# Reworking a helical minibinder against a DUF4440 domain-containing protein from Streptomyces

Target, DUF4440 domain-containing protein: MTATDDERIQGLWDAMARGWAEGDAHSFAAVFAEDCDFTTVRGEKPPGRAGIAAGHDQLFRTAYRSTRLDARVQSIRYPRPDLATVNVESTVVASDGTSLARTHALAVVERDVAAGADGAWRITAFHNMVPAPRPATPPASEN

Starting binder, 72 residues: SAGGKINPHIKDFLYMLLDELIDLYRNPEATEEEKRAAKRRARKGIREVRPEFGGDPDFQAIVALIEEEIRR

The predicted pose of the binder on its target:
Amino acid sequence: MTATDDERIQGLWDAMARGWAEGDAHSFAAVFAEDCDFTTVRGEKPPGRAGIAAGHDQLFRTAYRSTRLDARVQSIRYPRPDLATVNVESTVVASDGTSLARTHALAVVERDVAAGADGAWRITAFHNMVPAPRPATPPASEN
Amino acid sequence: SAGGKINPHIKDFLYMLLDELIDLYRNPEATEEEKRAAKRRARKGIREVRPEFGGDPDFQAIVALIEEEIRR
Repeated sequence: MTATDDERIQGLWDAMARGWAEGDAHSFAAVFAEDCDFTTVRGEKPPGRAGIAAGHDQLFRTAYRSTRLDARVQSIRYPRPDLATVNVESTVVASDGTSLARTHALAVVERDVAAGADGAWRITAFHNMVPAPRPATPPASEN
Repeated sequence: SAGGKINPHIKDFLYMLLDELIDLYRNPEATEEEKRAAKRRARKGIREVRPEFGGDPDFQAIVALIEEEIRR
């Protein structure tokens, strides 16, 4: 594995962020495989790249209009030469700098082995989550 | 007019607004300003998505939960 693979994988998040900033759901979703196994924070599974694109198009036209995605890749590990796991923290930032959402994800990325060592990398699974909140006070005797 | 159906990503957005409110009211260290800010974000978020999805029963049900938490 070389720094070139690290750069290619980082490029997936760079392209995702560019698509987000442009409000272009097609460009945003292009980094995901057509049959990507995406799991939302609530545990739902949009149907592949098309479902990911449709849902983000709705967000870009409404709550996430004029926002940007600040993605920070925290680690890339290569269990196999054509398979990587990526931990990433993402923040949705409003035009005034306010953080609207912060998520963590584990992504599985795979290189197209039919194209050999120069094959494109794609996100084939993406598991989104929000870290658990601070411990809640038990709701027993309420005041 | 508001005939759109929400999808998993819009649901994620709405439920994150709800969860933030619930977590803050359960947190004894949460400040009144943090609670007020979360209410403002929730109201704004609902306003942003209501024109497209306001006729969807799933949207209506989630928003009702959020609005109940705002009123606490």

All structures and binding outcomes below are computed from predicted interfaces; none has been measured.

## The front of helix 1, facing target helix residues G55 to L59

The first mutant carries I10V and E48D. On the binder's helix 1, I10 packs against Q58 and L59 of a target helix. On helix 2, E48 rests on A63 in a target loop. Together the mutations come out ahead in the prediction, so V10 and D48 carry forward in a new running best. Both new residues keep the contacts of the old ones. Nearby, binder N7 now packs on G55 and bonds to Q58 through its backbone rather than its side chain, while P8 leaves P46. These small shifts don't clearly explain the gain, and neither mutation can be credited alone.

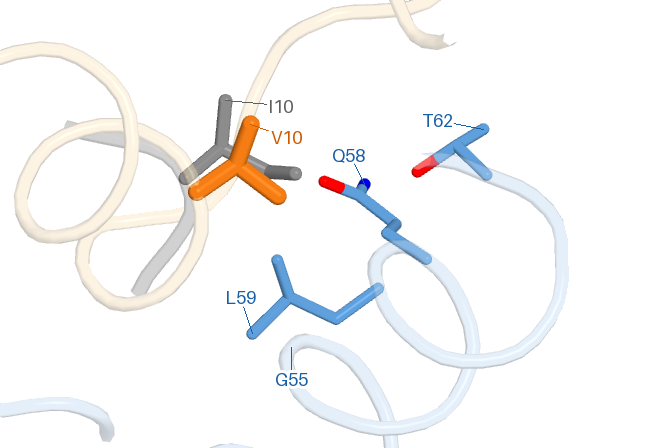
Close-up of I10V, with the old side chain in gray, the new one in orange and target residues G55, Q58, L59 and T62 in blue. Throughout, dashed lines are the polar contacts of just the one model drawn; the text follows the consensus of the predictions, so the two can differ.

The next mutant combines H9F and F13A, both on helix 1. H9 packs on the target's F38, P46, G55 and H56; F13 packs on L59, A63 and Y64. This pair is a further predicted gain and becomes the running best, now with F9 and A13. F9 keeps all of H9's contacts and adds T40, while A13 retains only Y64. V49 on helix 2 now packs on A63, though K11 loses its salt bridge with E44. An apolar aromatic ring probably suits the surface around F38 and P46, but the two mutations are not separated here.

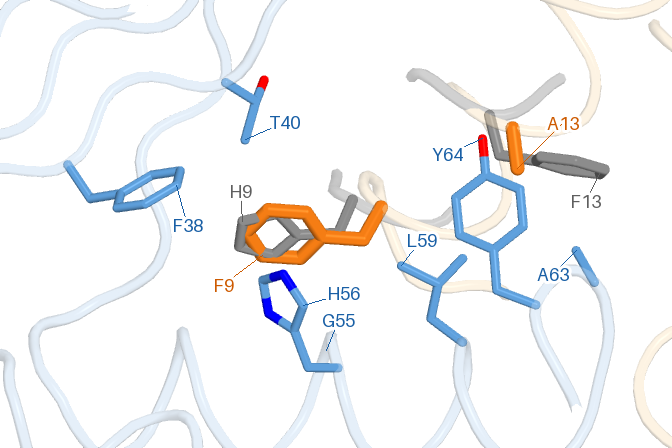
Close-up of H9F and F13A beside target residues F38, T40, G55, H56, L59, A63 and Y64.

## The binder's loop and the far end of helix 1

I6A and D23Y come next. I6, in the loop before helix 1, makes only marginal contact with Q58. D23, near the far end of helix 1, packs on P133 in a target loop. The mutant comes out behind in the prediction, and the running best stands. A6 is as marginal as I6 was, whereas Y23 keeps P133 and adds a side-chain hydrogen bond to the backbone of R134. N7 also gains side-chain bonds to Q58 and the backbone of G55. With contacts gained and none lost, the interface does not explain the result.

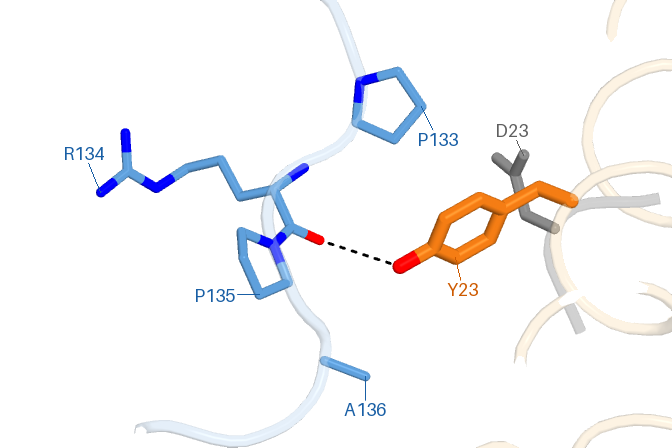
Close-up of D23Y beside target residues P133, R134, P135 and A136.

## Position 9, between target residues F38 and H56

Now F9Q is paired with V49Q. F9 lies across F38, T40, P46, G55 and H56; V49 packs on A63. The result is a predicted loss, and both original residues stay. Q9 bonds to the backbone of G51 and I52 but no longer reaches F38 or T40. Q49 exchanges its packing on A63 for hydrogen bonds to Q58 and T62. K11 recovers its salt bridge with E44, yet K5 and N7 lose their backbone bonds to Q58. Polar side chains at two apolar contacts probably cost more than their new bonds return.

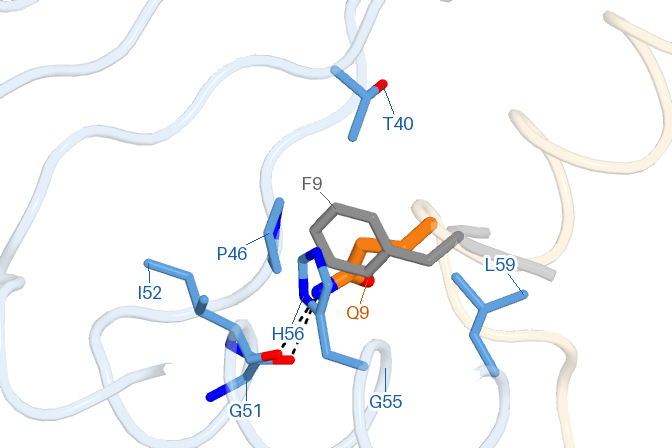
Close-up of F9Q beside target residues T40, P46, G51, I52, G55, H56 and L59.

F9E is then tried with N7S. In the running best, N7 packs on G55 and Q58 and bonds to Q58 through its backbone, while F9 covers its five-residue patch. In the prediction this mutant is level with the running best, which is kept. E9 gives up F38, T40 and P46, holding G55 and H56 and adding L59. S7 retains the loop's contacts and adds side-chain bonds to Q58 and the backbone of G55; K11 again pairs with E44. These polar gains may offset the lost aromatic packing.

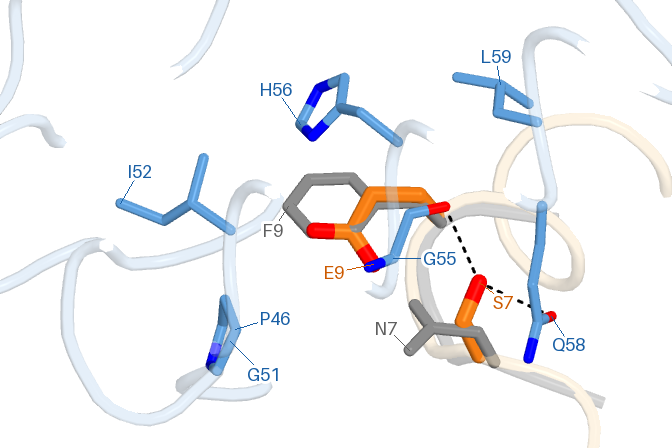
Close-up of F9E and N7S beside target residues P46, G51, I52, G55, H56, Q58 and L59.

The same N7S also appears with F9N, replacing the same loop and aromatic contacts. This time the mutant comes out behind, a plain predicted loss, and is not carried forward. N9 touches only G55. S7 bonds to Q58 through both side chain and backbone but no longer packs on it or reaches G55. Since N7S is common to both mutants, the difference between them follows the choice of E or N at position 9. The shorter N9 probably leaves too much of the patch uncovered.

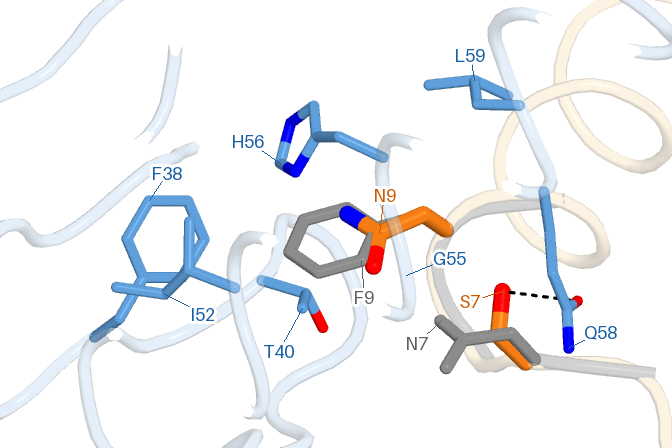
Close-up of F9N and N7S beside target residues F38, T40, I52, G55, H56, Q58 and L59.

## Aromatic residues on both helices

Y15W and F53S change one aromatic residue on each helix. Y15 packs on the target's R42, and F53, on helix 2, packs on Q58. The pair brings a predicted loss, leaving Y15 and F53 in place. W15 still packs on R42, so that contact offers no explanation. S53 hydrogen-bonds to Q58 instead of packing on it. Elsewhere, V49 loses A63, and K5 and N7 lose their backbone bonds to Q58, though N7 gains side-chain ones. Serine's small polar side chain may be a poor substitute for phenylalanine's broad ring, but the pairing leaves this open.

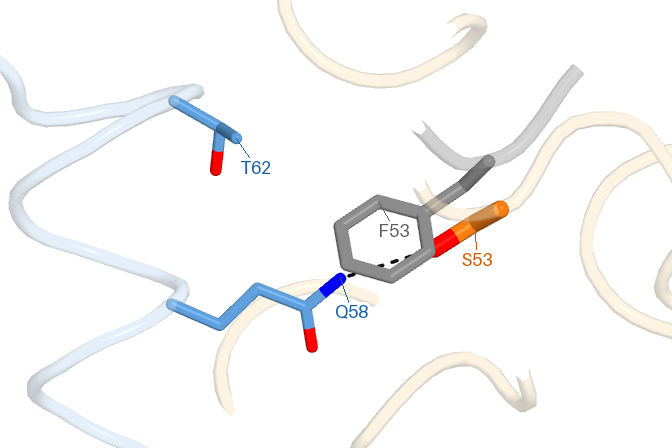
Close-up of F53S beside target residues Q58 and T62.

## The middle of helix 1, near target residues A63 and Y64

A13V is joined by E52Y. A13 packs on Y64, and E52 on helix 2 forms a salt bridge with the target's R61. The mutant falls far behind in the prediction, and the running best is unchanged. V13 touches A63 as well as Y64. Y52 packs on T62, but the salt bridge is gone, as are the backbone bonds from K5 and N7 to Q58. Losing a negative charge beside R61 is one likely cost; whether V13 adds another cannot be told here.

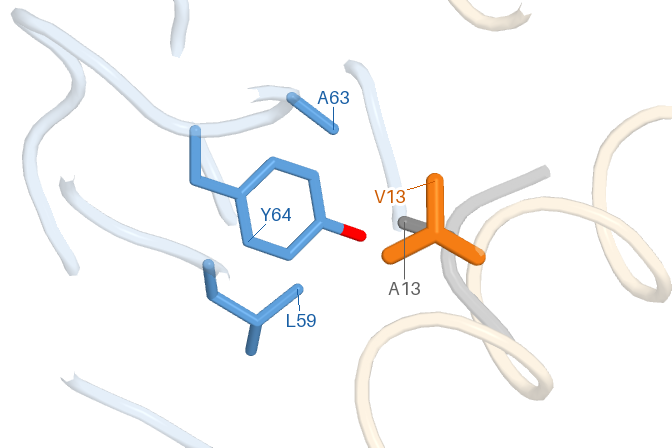
Close-up of A13V beside target residues L59, A63 and Y64.

Position 13 changes again in A13W with R41N. A13 has its contact with Y64, while R41 on helix 2 packs on T98 in a target loop. Another large predicted loss follows, so A13 and R41 remain. W13 packs on L59 and A63 but not Y64, and N41 has no steady contact with the target. The whole binder shifts, and both backbone bonds to Q58 disappear. Tryptophan is probably too bulky for the space alanine fills, though the loss of R41 may contribute.

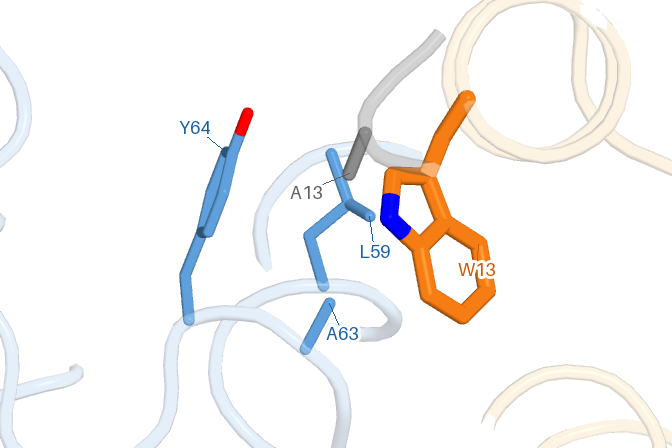
Close-up of A13W beside target residues L59, A63 and Y64.

## Helix 2 beside target residues T62 and A63

E29Q and V49M form the next mutant. E29 lies in a binder loop without steady target contact; V49 packs on A63. The prediction puts this mutant behind, and V49 stays. M49 still packs on A63, and Q29 still touches nothing. N7 gains side-chain bonds to Q58 and the backbone of G55, and F9 reaches I52. The contact changes therefore don't account for the loss. With E29 away from the interface, the change at 49 is the likelier source, though this is not isolated.

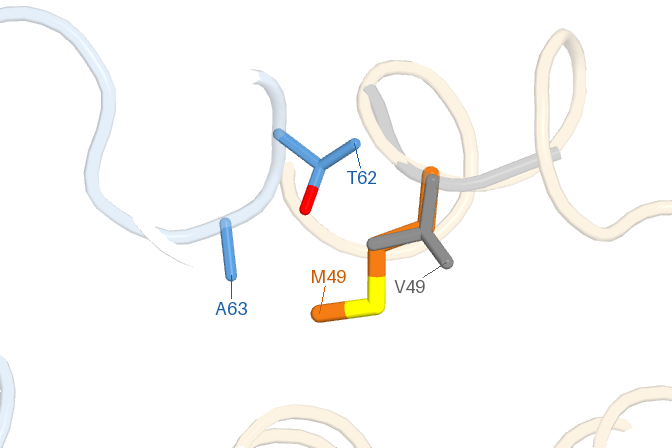
Close-up of V49M beside target residues T62 and A63.

F9E returns, now with V49A. The residues replaced are again the aromatic on its patch from F38 to H56 and the valine on A63. This mutant drops far behind in the prediction and is set aside. E9 makes the same contacts as it does beside S7: G55, H56 and L59. A49 packs on T62 rather than A63. K11 pairs with E44, and D12 bonds to T40 and the backbone of V41, evidently without compensating. Alanine may simply offer too little apolar surface at 49, while the helpful S7 contacts are also absent.

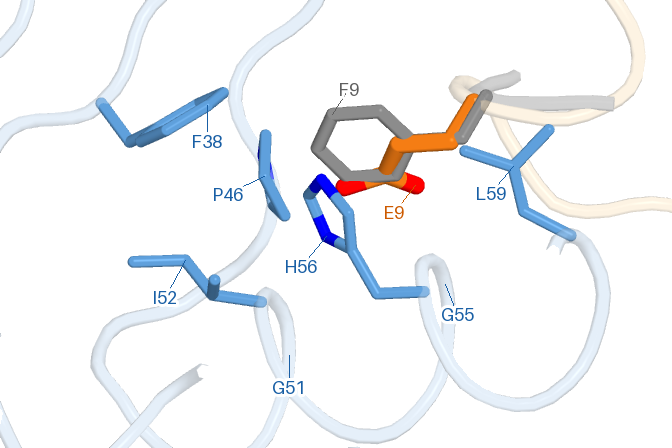
Close-up of F9E beside target residues F38, P46, G51, I52, G55, H56 and L59.

## Acidic residues at positions 23 and 29

D23E and E29D each exchange one acidic residue for the other. D23 packs on P133, and E29 has no steady target contact. The prediction shows essentially no change, so the running best keeps D23 and E29. E23 still packs on P133, and D29 still touches nothing. Charge is preserved at both positions, which fits the flat result.

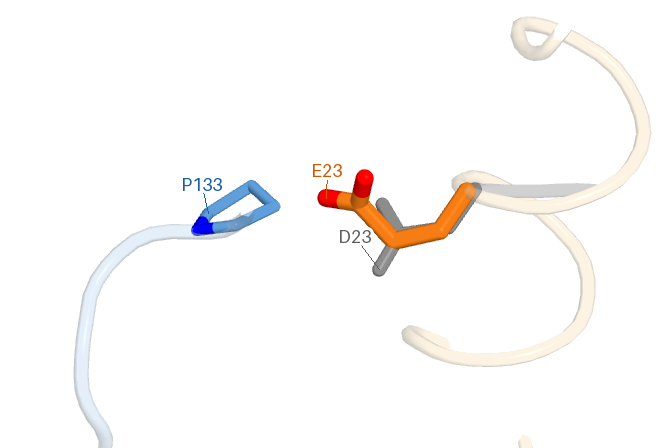
Close-up of D23E beside target residue P133.

## Helix 1 between target residues R42 and Y64

A13M and Y15E sit two residues apart. A13 packs on Y64 and Y15 on R42. Their replacement gives a large predicted loss, and neither is adopted. M13 spreads over L59, A63 and Y64; E15 adds a salt bridge to its packing on R42. Yet M16 loses A101, V49 loses A63, and N7 loses its backbone bond to Q58. M13's extra bulk may disturb this neighborhood, a reading also compatible with the results for V13 and W13.

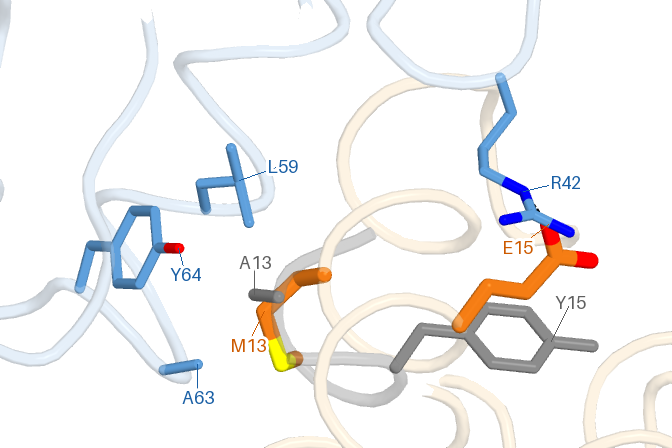
Close-up of A13M and Y15E beside target residues R42, L59, A63 and Y64.

F9V and V10S alter adjacent residues. F9 holds its patch from F38 to H56, and V10 packs on Q58 and L59. The mutant is far behind in the prediction, and F9 and V10 are retained. V9 loses F38 and T40 but adds L59. S10 bonds to Q58 and the backbone of G55 while giving up L59. V49 also loses A63. The likely cost is reduced apolar contact at both positions: valine is smaller than phenylalanine, and serine is more polar than valine.

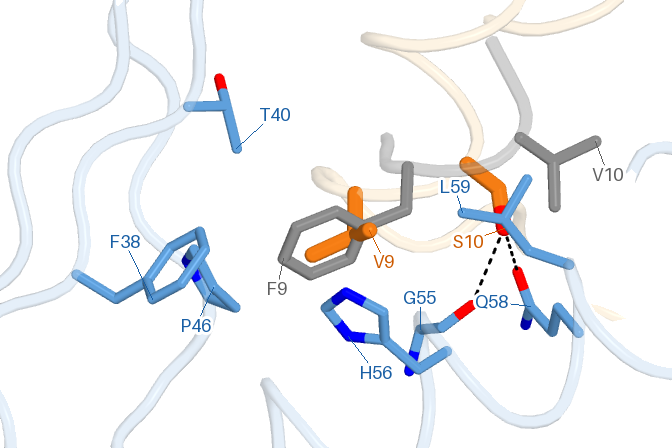
Close-up of F9V and V10S beside target residues F38, T40, P46, G55, H56, Q58 and L59.

## Position 12, beside target residues V41 and R42

D12T is combined with D19P. D12 packs on V41 and R42, while D19, further along helix 1, makes marginal contact with R42. The outcome is a large predicted loss, and both aspartates stay. T12 touches only V41, and P19 has no steady target contact. Binder K11 now lies near R42, placing like charges together. Removing two negative charges near R42 is probably unfavorable, and proline commonly disrupts a helix, so the two costs cannot be separated.

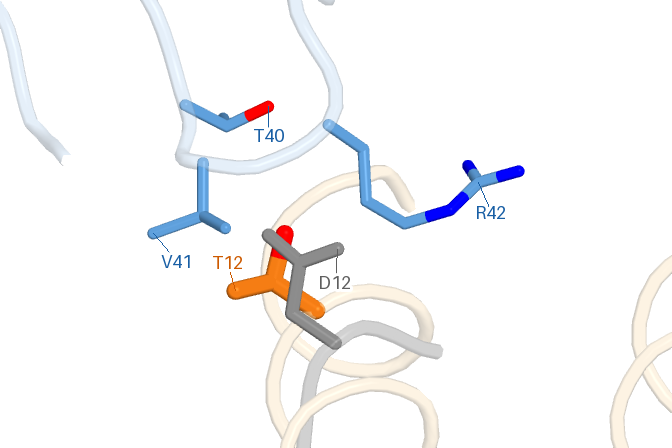
Close-up of D12T beside target residues T40, V41 and R42.

D12Y arrives with D48T. D12 again contacts V41 and R42; D48 on helix 2 only grazes T62. The pair lies far behind in the prediction and leaves the running best intact. Y12 packs on V41, A101 and T103 but loses R42. T48 packs on T62 and bonds to the backbone of A63. Additional contacts do not rescue the design, perhaps because the negative charge near R42 is missing.

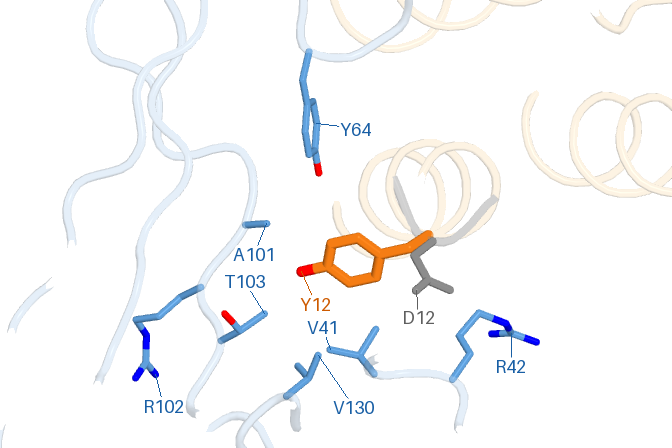
Close-up of D12Y beside target residues V41, R42, Y64, A101, R102, T103 and V130.

V10I restores the starting residue at position 10, alongside D12S. V10 packs on Q58 and L59, and D12 on V41 and R42. The mutant comes out behind in the prediction, so V10 and D12 persist. I10 makes the same contacts as V10, but S12 only skims T40, V41 and R42. N7 and K5 also lose their backbone bonds to Q58. The lost charge at 12 is again a plausible cause, since serine is neutral like T12 and Y12.

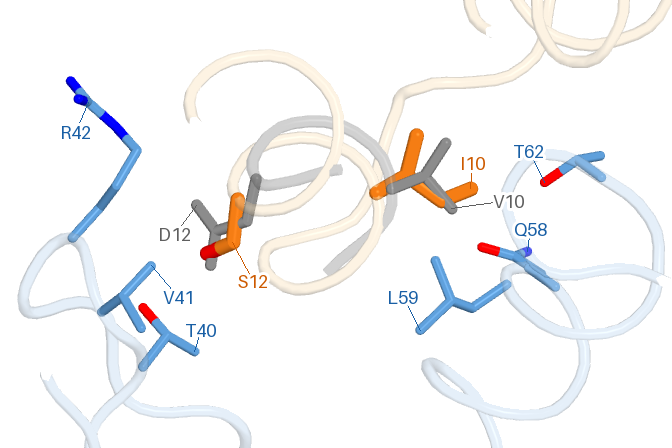
Close-up of V10I and D12S beside target residues T40, V41, R42, Q58, L59 and T62.

## Helix 2 positions 48 and 49

D48F and V49R replace neighbors on helix 2. D48 has its slight contact with T62, and V49 packs on A63. The mutant lands far behind in the prediction, and D48 and V49 are kept. The model does not settle on a reliable placement for the binder, so no new contacts can be read. A large charged arginine replacing a small apolar valine may be part of the problem, but the role of F48 is unresolved.

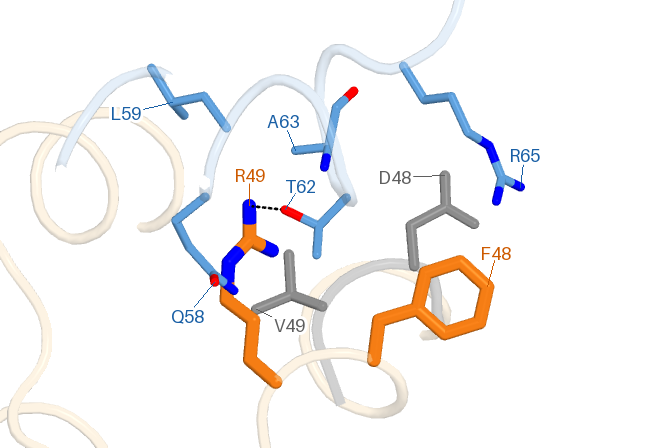
Close-up of V49R and D48F beside target residues Q58, L59, T62, A63 and R65.

## The assembled interface

The overall best is the mutant that joined H9F and F13A to I10V and E48D. With these four mutations, it is predicted to bind far better than the starting design.

Best design: SAGGKINPFVKDALYMLLDELIDLYRNPEATEEEKRAAKRRARKGIRDVRPEFGGDPDFQAIVALIEEEIRR

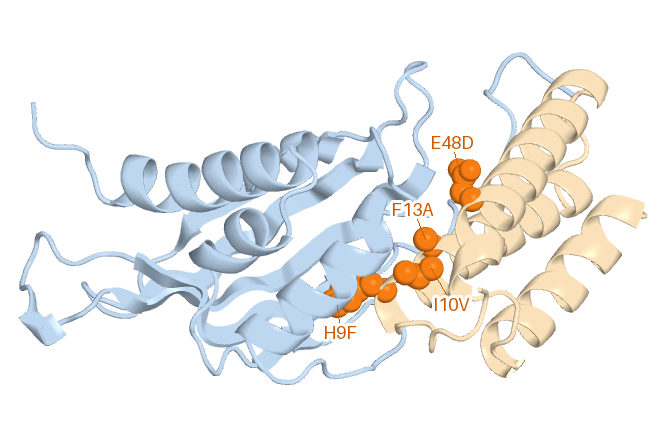
The whole final complex, with the target in pale blue, the binder in pale orange and the side chains that differ from the start as orange spheres.

## What this target wants from a binder

The predictions favor an apolar face on helix 1. Position 9 is best served by phenylalanine over F38, T40, P46, G55 and H56. Q, N and V all appear in losing pairs; E holds level beside S7 but falls far behind beside A49. Position 10 favors a small apolar valine on Q58 and L59, although I10 and S10 were tested only with other changes. Position 13 favors alanine near Y64: V, M and W all accompany large losses, never alone.

Position 12 favors aspartate near the positive R42, since T, Y and S all come out behind. Glutamate at 52 likewise suits R61, though only one paired mutant tests it. On helix 2, valine at 49 fits beside A63; Q, M, A and R all occur in losing pairs.

What to avoid is adding bulk at 13, removing the negative charge at 12, or trading apolar packing at 9 and 49 for polar bonds. Contact gains alone are a poor guide: the K11 salt bridge with E44 returns in several mutants that still fall behind. Position 23 tolerates either acidic residue, and position 29, away from the target, offers little to work with.